# Shaping a nanobody against desulfoferrodoxin

Let's begin on the surface our nanobody covered: a patch of beta strands and neighbouring loops on desulfoferrodoxin from Spirochaetia. Every structure and binding effect here was computed, and none was measured in a laboratory.

The target sequence: MAKKISFYRCNVCNSVVEVVEDGGHSLACCNQPMELLKAKVSGEGQEYHIPEIRHQNGLLYVNVGAKMHPQSEGHHISFITFVTKQTIRRSNLKNDGPATAVFTDKDHGDVYAYCNIHGIWKTSF

The starting nanobody: QVQLQESGGGLVQPGGSLRLSCAASGFTSNFGMEYWVRQAPEKGLEWVSVIEDDGDRKYYADSVKGRFTVSRDNAKNTLYLQMNSLKPEDAAQYYCAKSWLDDDGNRLDVRGQGTQVTVSS

The two are predicted to dock like this:
């Protein structure tokens, strides 16, 4: 079972934070509560957002979406995070290359992808 | 050290074709993803096609799907982009790029210096 992970967003400045140590209280930014992001596993836009994974040669290949998400300054995948029982690994993406990541392979885990427009999406295996 | 050199750009009329080449040296073997990105004036970079090193998977941006084809000649260590039915919005500086996994598991990228594609009527 992968580790629990939480992402929050400020809807004023669009900052996104990952909770590393949960103190049990709400988070605030720009004088208002941050939104807890609920990862989507299906729905409108899934063909561009659900992480697709492939196990090959000891590596985990991740492509964001069956059609591969576009990457531009105004619309992109900002990061891909691979969560296992033991570790959390994040690939920070620039908006000038394909929406992909490669990690050391594991038997189980969750893969999250964050789109700056369409929120956070997840695949579990 | 990986170095990439693009060639094959030029001036073409709308509806025409060009084939871009990207010669690579200093190749790494553990992780290979190669792709083409382009930059039009007053726009940011955007990727247009991706090929994984083993050639098993190819991806295209929606704006070029059906018109562009990416391929690789492993014997020549050369990546190609065949561009057909070119449109004025395809005019851009085109760069090839390669990604690999470093010792810490981080993705690293290298990009060539680019080749200009101009589409004019």
């Amino acid at each position: 079972m992968a580790k629990k992970i939480s992402f929050y967003r400020c809807n004023v400045c669009n900052s996104v934070v990952e909770v590393v140590e949960d103190g049990g209280h709400s988070l605030a930014c720009c004088n208002q509560p941050m939104e807890l992001l609920k990862a989507k596993v299906s729905g409108e836009g899934q063909e561009y957002h659900i992480p697709e994974i492939r196990h090959q040669n000891g590596l985990l290949y991740v492509n964001v979406g069956a059609k591969m998400h576009p990457q531009s300054e105004g619309h992109h995948i900002s990061f891909i995070t691979f969560v296992t029982k033991q570790t959390i690994r994040r690939s920070n993406l620039k908006n000038d290359g394909p929406a992909t990541a490669v990690f050391t392979d594991k038997d189980h885990g969750d893969v999250y992808a964050y789109c700056n427009i369409h929120g956070i999406w997840k695949t579990s295996f | 050290q990986v170095q990439l050199q693009e060639s094959g750009g030029g001036l073409v009329q709308p509806g025409g074709s060009l084939r871009l080449s990207c010669a690579a040296s200093g190749f790494t073997s553990n992780f290979g993803m190669e792709y083409w990105v382009r930059q039009a004036p007053e726009k940011g970079l955007e990727w247009v096609s991706v090929i994984e090193d083993d050639g098993d998977r190819k991806y295209y941006a929606d704006s070029v799907k059906g018109r562009f084809t990416v391929s690789r000649d492993n014997a020549k260590n050369t990546l190609y982009l065949q561009m057909n039915s070119l449109k004025p919005e395809d005019a851009a500086q085109y760069y090839c790029a390669k990604s690999w996994l470093d010792d810490d598991g981080n993705r690293l990228d290298v990009r060539g210096q680019g080749t200009q594609v101009t589409v004019s009527s």

Numbering runs sequentially along each chain, without an antibody scheme. Every swap was made in the binder, starting from the current lead, and was carried forward only if its step improved predicted binding.

## 1. Glu52Phe

The binder's Glu52, in CDR2, formed a salt bridge with target Arg54. Checked in silico, Glu52Phe looked like a large upgrade and gave us a new lead. The ring settled against target Met68 and Thr100, suggesting that covering nonpolar surface was worth more here than pairing charges.

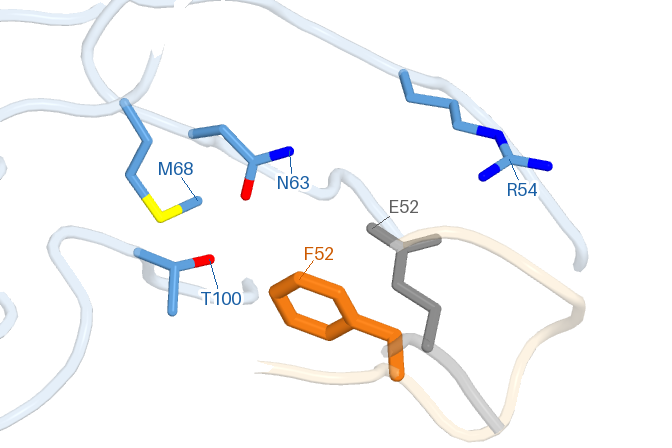
Glu52Phe, with the old side chain gray, the new one orange, and target Arg54, Met68 and Thr100 blue. In every panel, a dashed line is a polar contact in that particular model; a bond that most other predictions lack is treated as absent in the text.

## 2. Tyr59Thr and Asp109Thr

In CDR2, Tyr59 lay against target Asn63 and Met68, hydrogen-bonding to the former, while Asp109 in CDR3 paired with target Lys94. Judged against the current lead, these swaps greatly diminished predicted binding. No reliable pose emerged, and either swap could have been responsible.

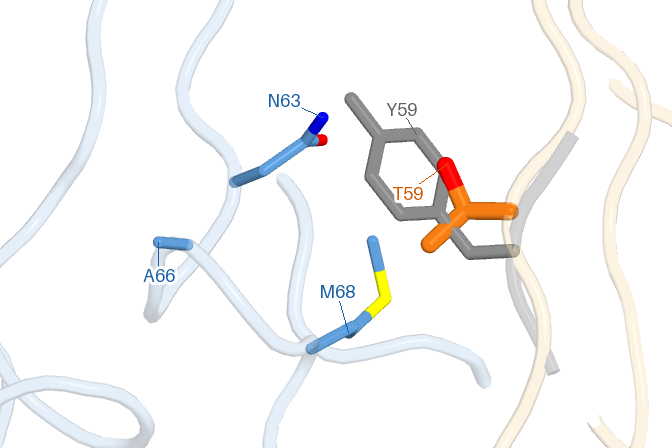
Tyr59Thr beside target Asn63, Ala66 and Met68.

## 3. Phe52Ala and Leu101Trp

Phe52 covered target Met68 and Thr100, and Leu101 in CDR3 touched target Val102. Together, the swaps made the nanobody bind far worse in the prediction. Its placement became uncertain, perhaps through a cavity at one position or crowding at the other.

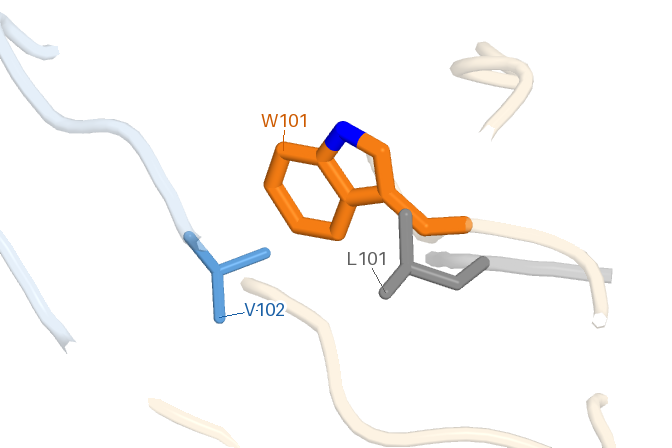
Leu101Trp near target Val102, with the variant laid onto the earlier design's pose.

## 4. Tyr59Val

Now take Tyr59 alone, the partner of target Asn63 and Met68. In silico, valine looked like a large downgrade. The complex could not be modelled with confidence; presumably valine lacked the ring's reach and the hydroxyl's hydrogen bond.

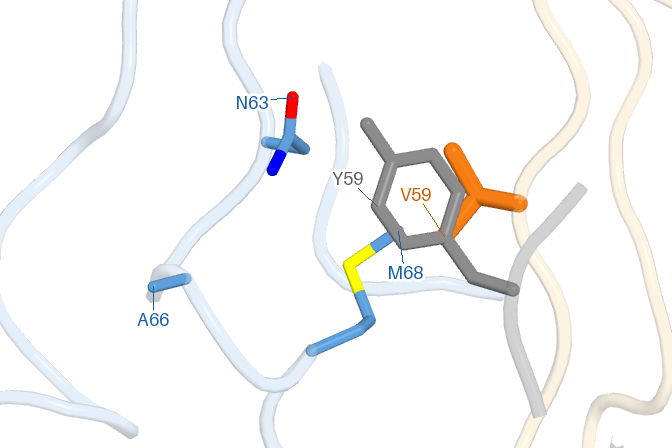
Tyr59Val beside target Asn63, Ala66 and Met68.

## 5. Val50Ile and Asp109Glu

Val50 in CDR2 nestled against target Met68 and Pro98, and Asp109 bridged to target Lys94. Against the current lead, the pair conferred much weaker predicted binding. No dependable pose remained. Each side chain grew by just one carbon, so at least one may have had little room.

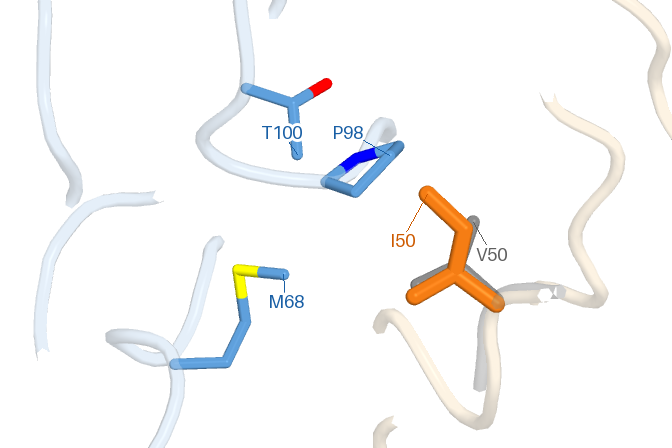
Val50Ile with target Met68, Pro98 and Thr100.

## 6. Phe31Val and Val50Gln

Phe31 in CDR1 rested on target Tyr61 and Val102, and Val50 on target Met68 and Pro98. These swaps were predicted to make binding far worse. With no trustworthy pose, we can only suspect lost ring contacts or an amide in nonpolar surroundings.

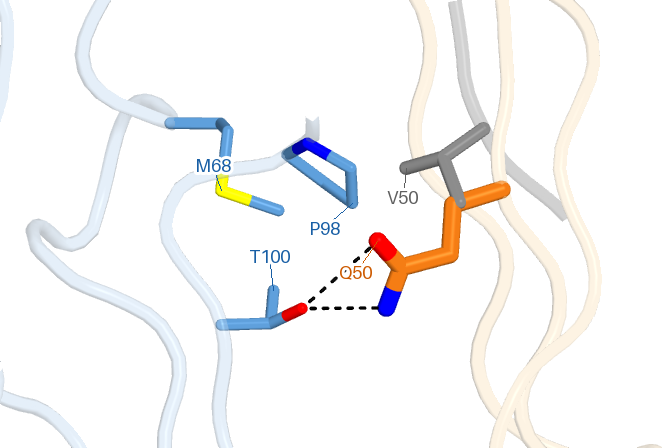
Val50Gln with target Met68, Pro98 and Thr100.

## 7. Met33Ile and Asp53Ser

Met33 in CDR1 touched target Pro98 and Thr100, while Asp53 in CDR2 had no consistent partner. Checked computationally, the pair looked like an upgrade, and both joined the current lead.

Ile33 now met target Tyr61, Thr100 and Ala101, and Ser53 hydrogen-bonded to that tyrosine, as did the backbone of binder Gly32. Gathering around the tyrosine probably helped, though we cannot credit either swap alone.

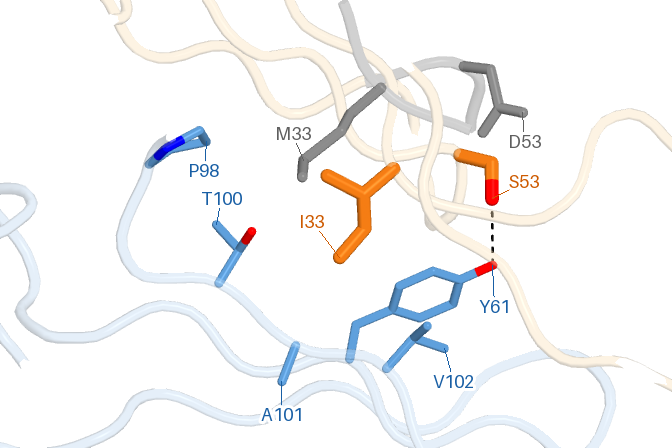
Met33Ile and Asp53Ser with target Tyr61, Pro98, Thr100 and Ala101.

## 8. Phe52Leu and Asn106Tyr

By now Phe52 sat against target Tyr61, Asn63 and Thr100, and Asn106 in CDR3 hydrogen-bonded to target Arg89. Relative to the current lead, the swaps diminished predicted binding. Leucine kept only target Thr100, and the new tyrosine merely grazed Arg89. Either loss could have mattered.

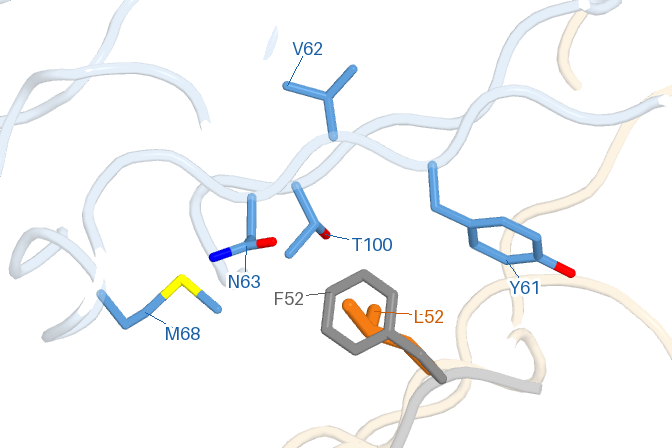
Phe52Leu among target Tyr61, Asn63 and Thr100.

## 9. Phe52Trp and Tyr59Leu

Both old rings touched target Asn63, with Phe52 also on target Tyr61 and Thr100, and Tyr59 on target Met68. The swaps made modelled binding far worse. Tryptophan traded target Thr100 for Arg54, while leucine kept the packing but lost the hydrogen bond to Asn63. Nonpolar bulk alone was apparently not enough.

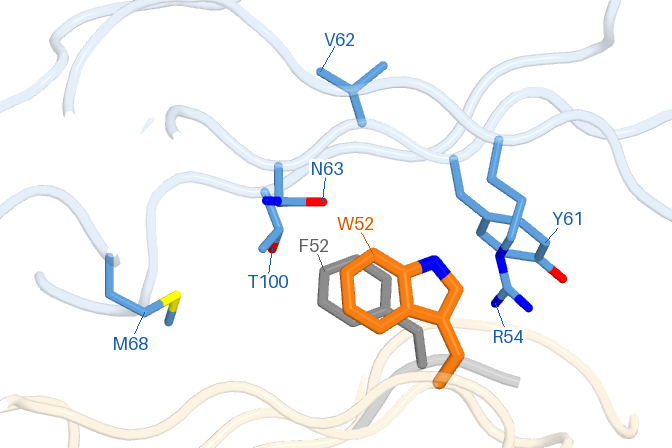
Phe52Trp among target Arg54, Tyr61, Asn63 and Thr100.

## 10. Val50Leu

In the current lead, Val50 leaned on target Pro98. In silico, leucine looked like a large downgrade. It met target Met68 and Thr100 instead, and binder Ser53 and Arg57 lost their hydrogen bonds to target Tyr61 and Asn63. The extra bulk may have nudged CDR2 out of register.

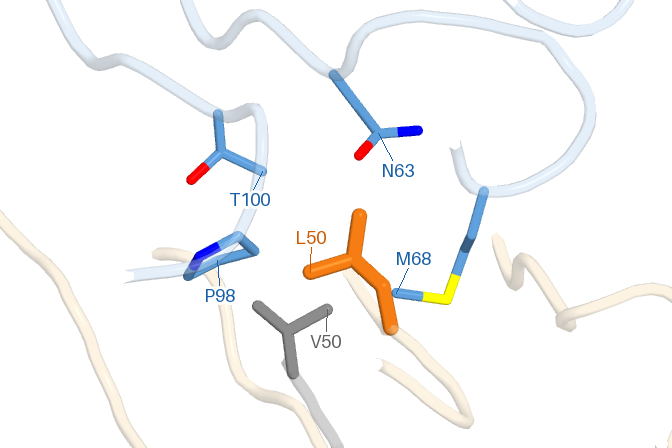
Val50Leu with target Asn63, Met68, Pro98 and Thr100.

## 11. Phe31Glu

Phe31 by this point lay on target Asn57 and Leu59. Judged against the current lead, glutamate improved predicted binding and was carried forward. It kept those contacts and added hydrogen bonds to target Gln56, Asn57 and Tyr61. That polar edge seemingly suited a carboxylate, which can accept hydrogen bonds far better than a phenyl ring.

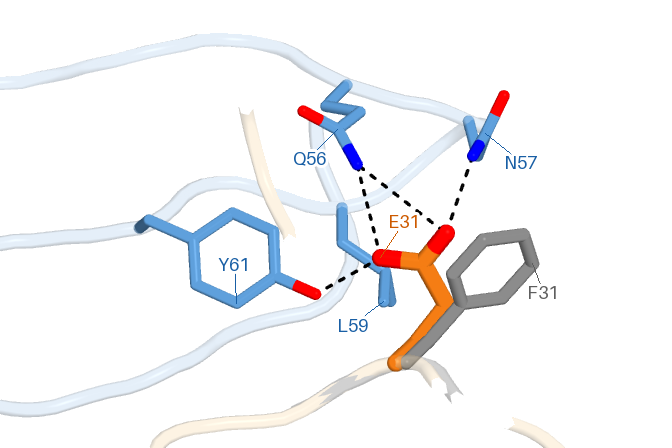
Phe31Glu with target Gln56, Asn57, Leu59 and Tyr61.

## 12. Gly105Arg

Gly105 in CDR3 just brushed target Thr104. Arginine made the nanobody bind worse in the calculation. It only skimmed target Gly58 and Thr104, and binder Val50 lost touch with target Met68. These contacts explain little, though the loop may have needed glycine's flexibility.

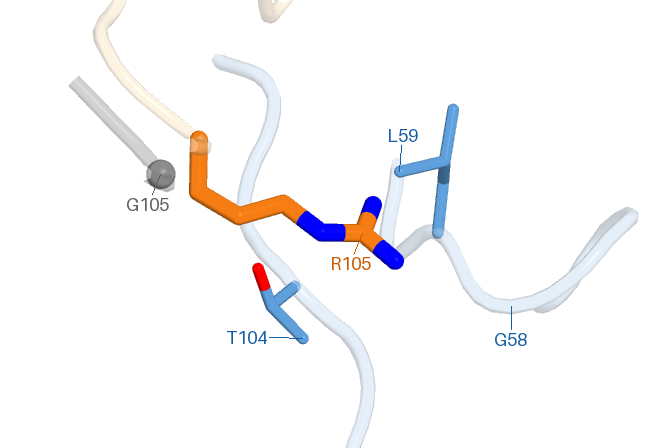
Gly105Arg near target Gly58, Leu59 and Thr104.

## 13. Tyr35Asp

Tyr35 in CDR1 rested against target Pro98. Checked in silico, aspartate looked like a large downgrade. The pose shifted, leaving the new side chain in faint contact with target Pro33. Aromatic rings pack well against proline, and a small charged group probably could not supply that support.

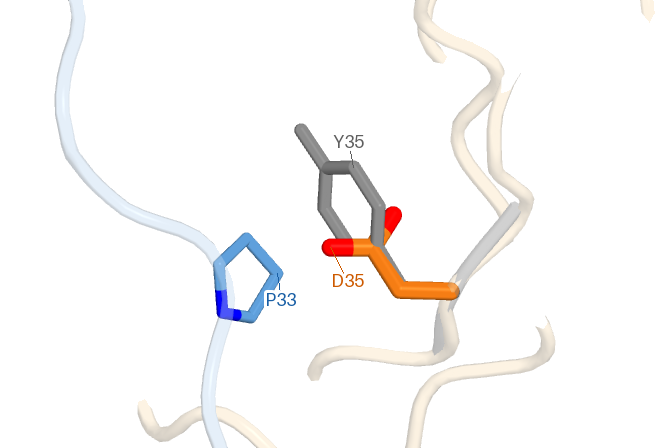
Tyr35Asp near target Pro33, with the old binder laid onto the new pose.

## 14. Leu101Tyr

Leu101 lay across target Val102 and Phe103. Compared with the current lead, tyrosine greatly diminished predicted binding. It hydrogen-bonded to the Val102 backbone but left Phe103, and binder Glu31 lost its bonds to target Asn57 and Tyr61. The larger ring may have disturbed the wider fit.

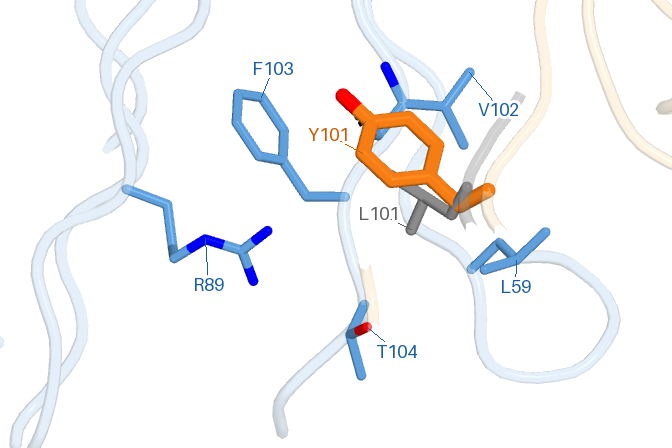
Leu101Tyr with target Leu59, Val102 and Phe103.

## 15. Arg107Gln

Arg107 in CDR3 hydrogen-bonded to the target at Ser91 and the Asn92 backbone. Glutamine made the nanobody bind about the same in the prediction, so arginine stayed. The amide kept the bond to target Ser91 and reached target Phe103 and the Val102 backbone, apparently an even trade.

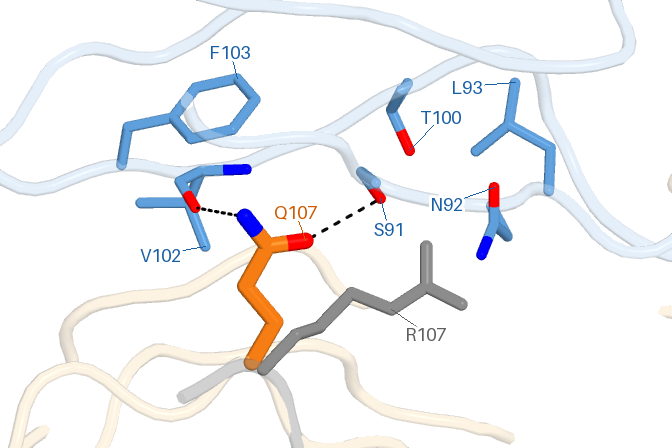
Arg107Gln with target Ser91, Asn92, Val102 and Phe103.

## 16. Arg57Gln

Arg57 in CDR2 pressed against target Arg54, despite their like charges, and hydrogen-bonded to target Asn63. In silico, glutamine looked like a wash. It hydrogen-bonded to Arg54 instead, so relief from repulsion may have been offset by losing Asn63.

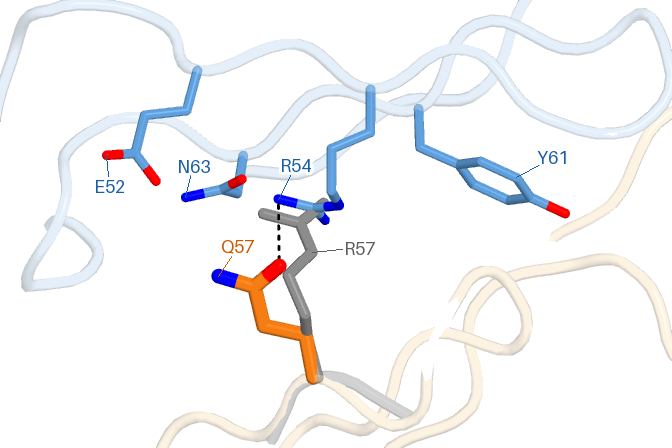
Arg57Gln with target Glu52, Arg54, Tyr61 and Asn63.

## 17. Ile33His

Ile33 fitted against target Tyr61, Thr100 and Ala101. Judged against the current lead, histidine conferred far weaker predicted binding. A hydrogen bond to Thr100 replaced that packing, and binder Glu31 lost its bonds to target Asn57 and Tyr61. A polar ring likely sat poorly here and unsettled CDR1.

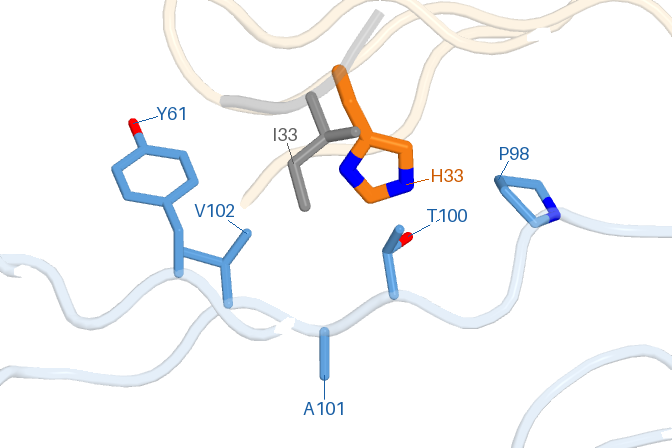
Ile33His with target Tyr61, Thr100 and Ala101.

## 18. Gly55Tyr and Arg57Tyr

Gly55 in CDR2 scarcely reached target Gln56, while Arg57 contacted target Arg54 and Asn63. The swaps left predicted binding about the same and were not kept. Binder Tyr55 found no lasting partner, and Tyr57 still lay on target Arg54, suggesting tolerant positions.

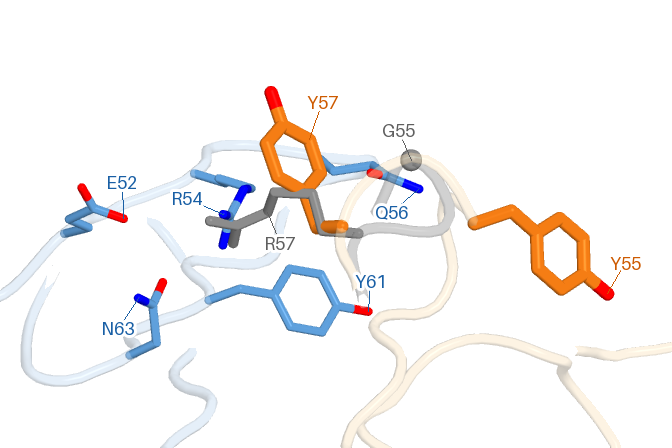
Gly55Tyr and Arg57Tyr with target Arg54, Gln56 and Asn63.

## What this target wants from a binder

The best design overall came from step 11 and carried Phe31Glu, Met33Ile, Glu52Phe and Asp53Ser. It was predicted to bind far better than the start, with a confidently modelled interface.

Its sequence: QVQLQESGGGLVQPGGSLRLSCAASGFTSNEGIEYWVRQAPEKGLEWVSVIFSDGDRKYYADSVKGRFTVSRDNAKNTLYLQMNSLKPEDAAQYYCAKSWLDDDGNRLDVRGQGTQVTVSS

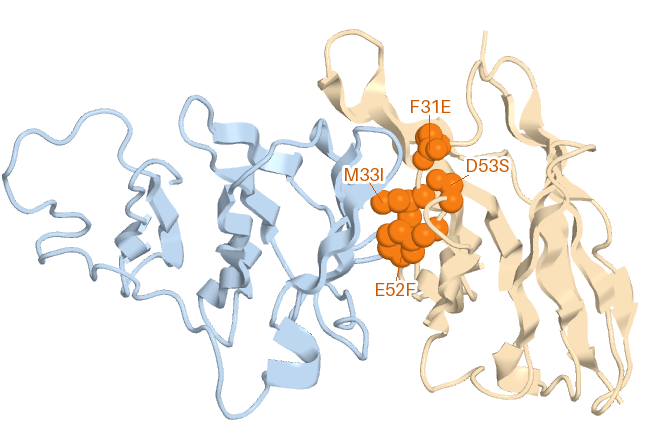
The final complex, with the target pale blue, the binder pale orange, and side chains that differ from the start as orange spheres.

So what should you take home? The predictions favored a closely fitted nonpolar centre. On the binder, that meant Ile33 and Phe52 over target Tyr61 and Thr100, Tyr35 and a compact Val50 on target Pro98, and Leu101 on target Val102 and Phe103. Framework Trp47 on the target's loops and binder Arg111 paired with target Asp96 also belonged to the interface, but were never varied.

Around that centre, they favored hydrogen-bonding side chains: Glu31 toward target Gln56, Asn57 and Tyr61, Tyr59 toward target Asn63, and Ser53, tested only alongside Ile33, toward target Tyr61. Binder positions 55, 57 and 107 tolerated the alternatives tried.

They argued against extra bulk at binder positions 50 and 101, small replacements for the tyrosines at 35 and 59, histidine at 33 and arginine at 105. In these models, a new hydrogen bond was favored when the packing around it survived.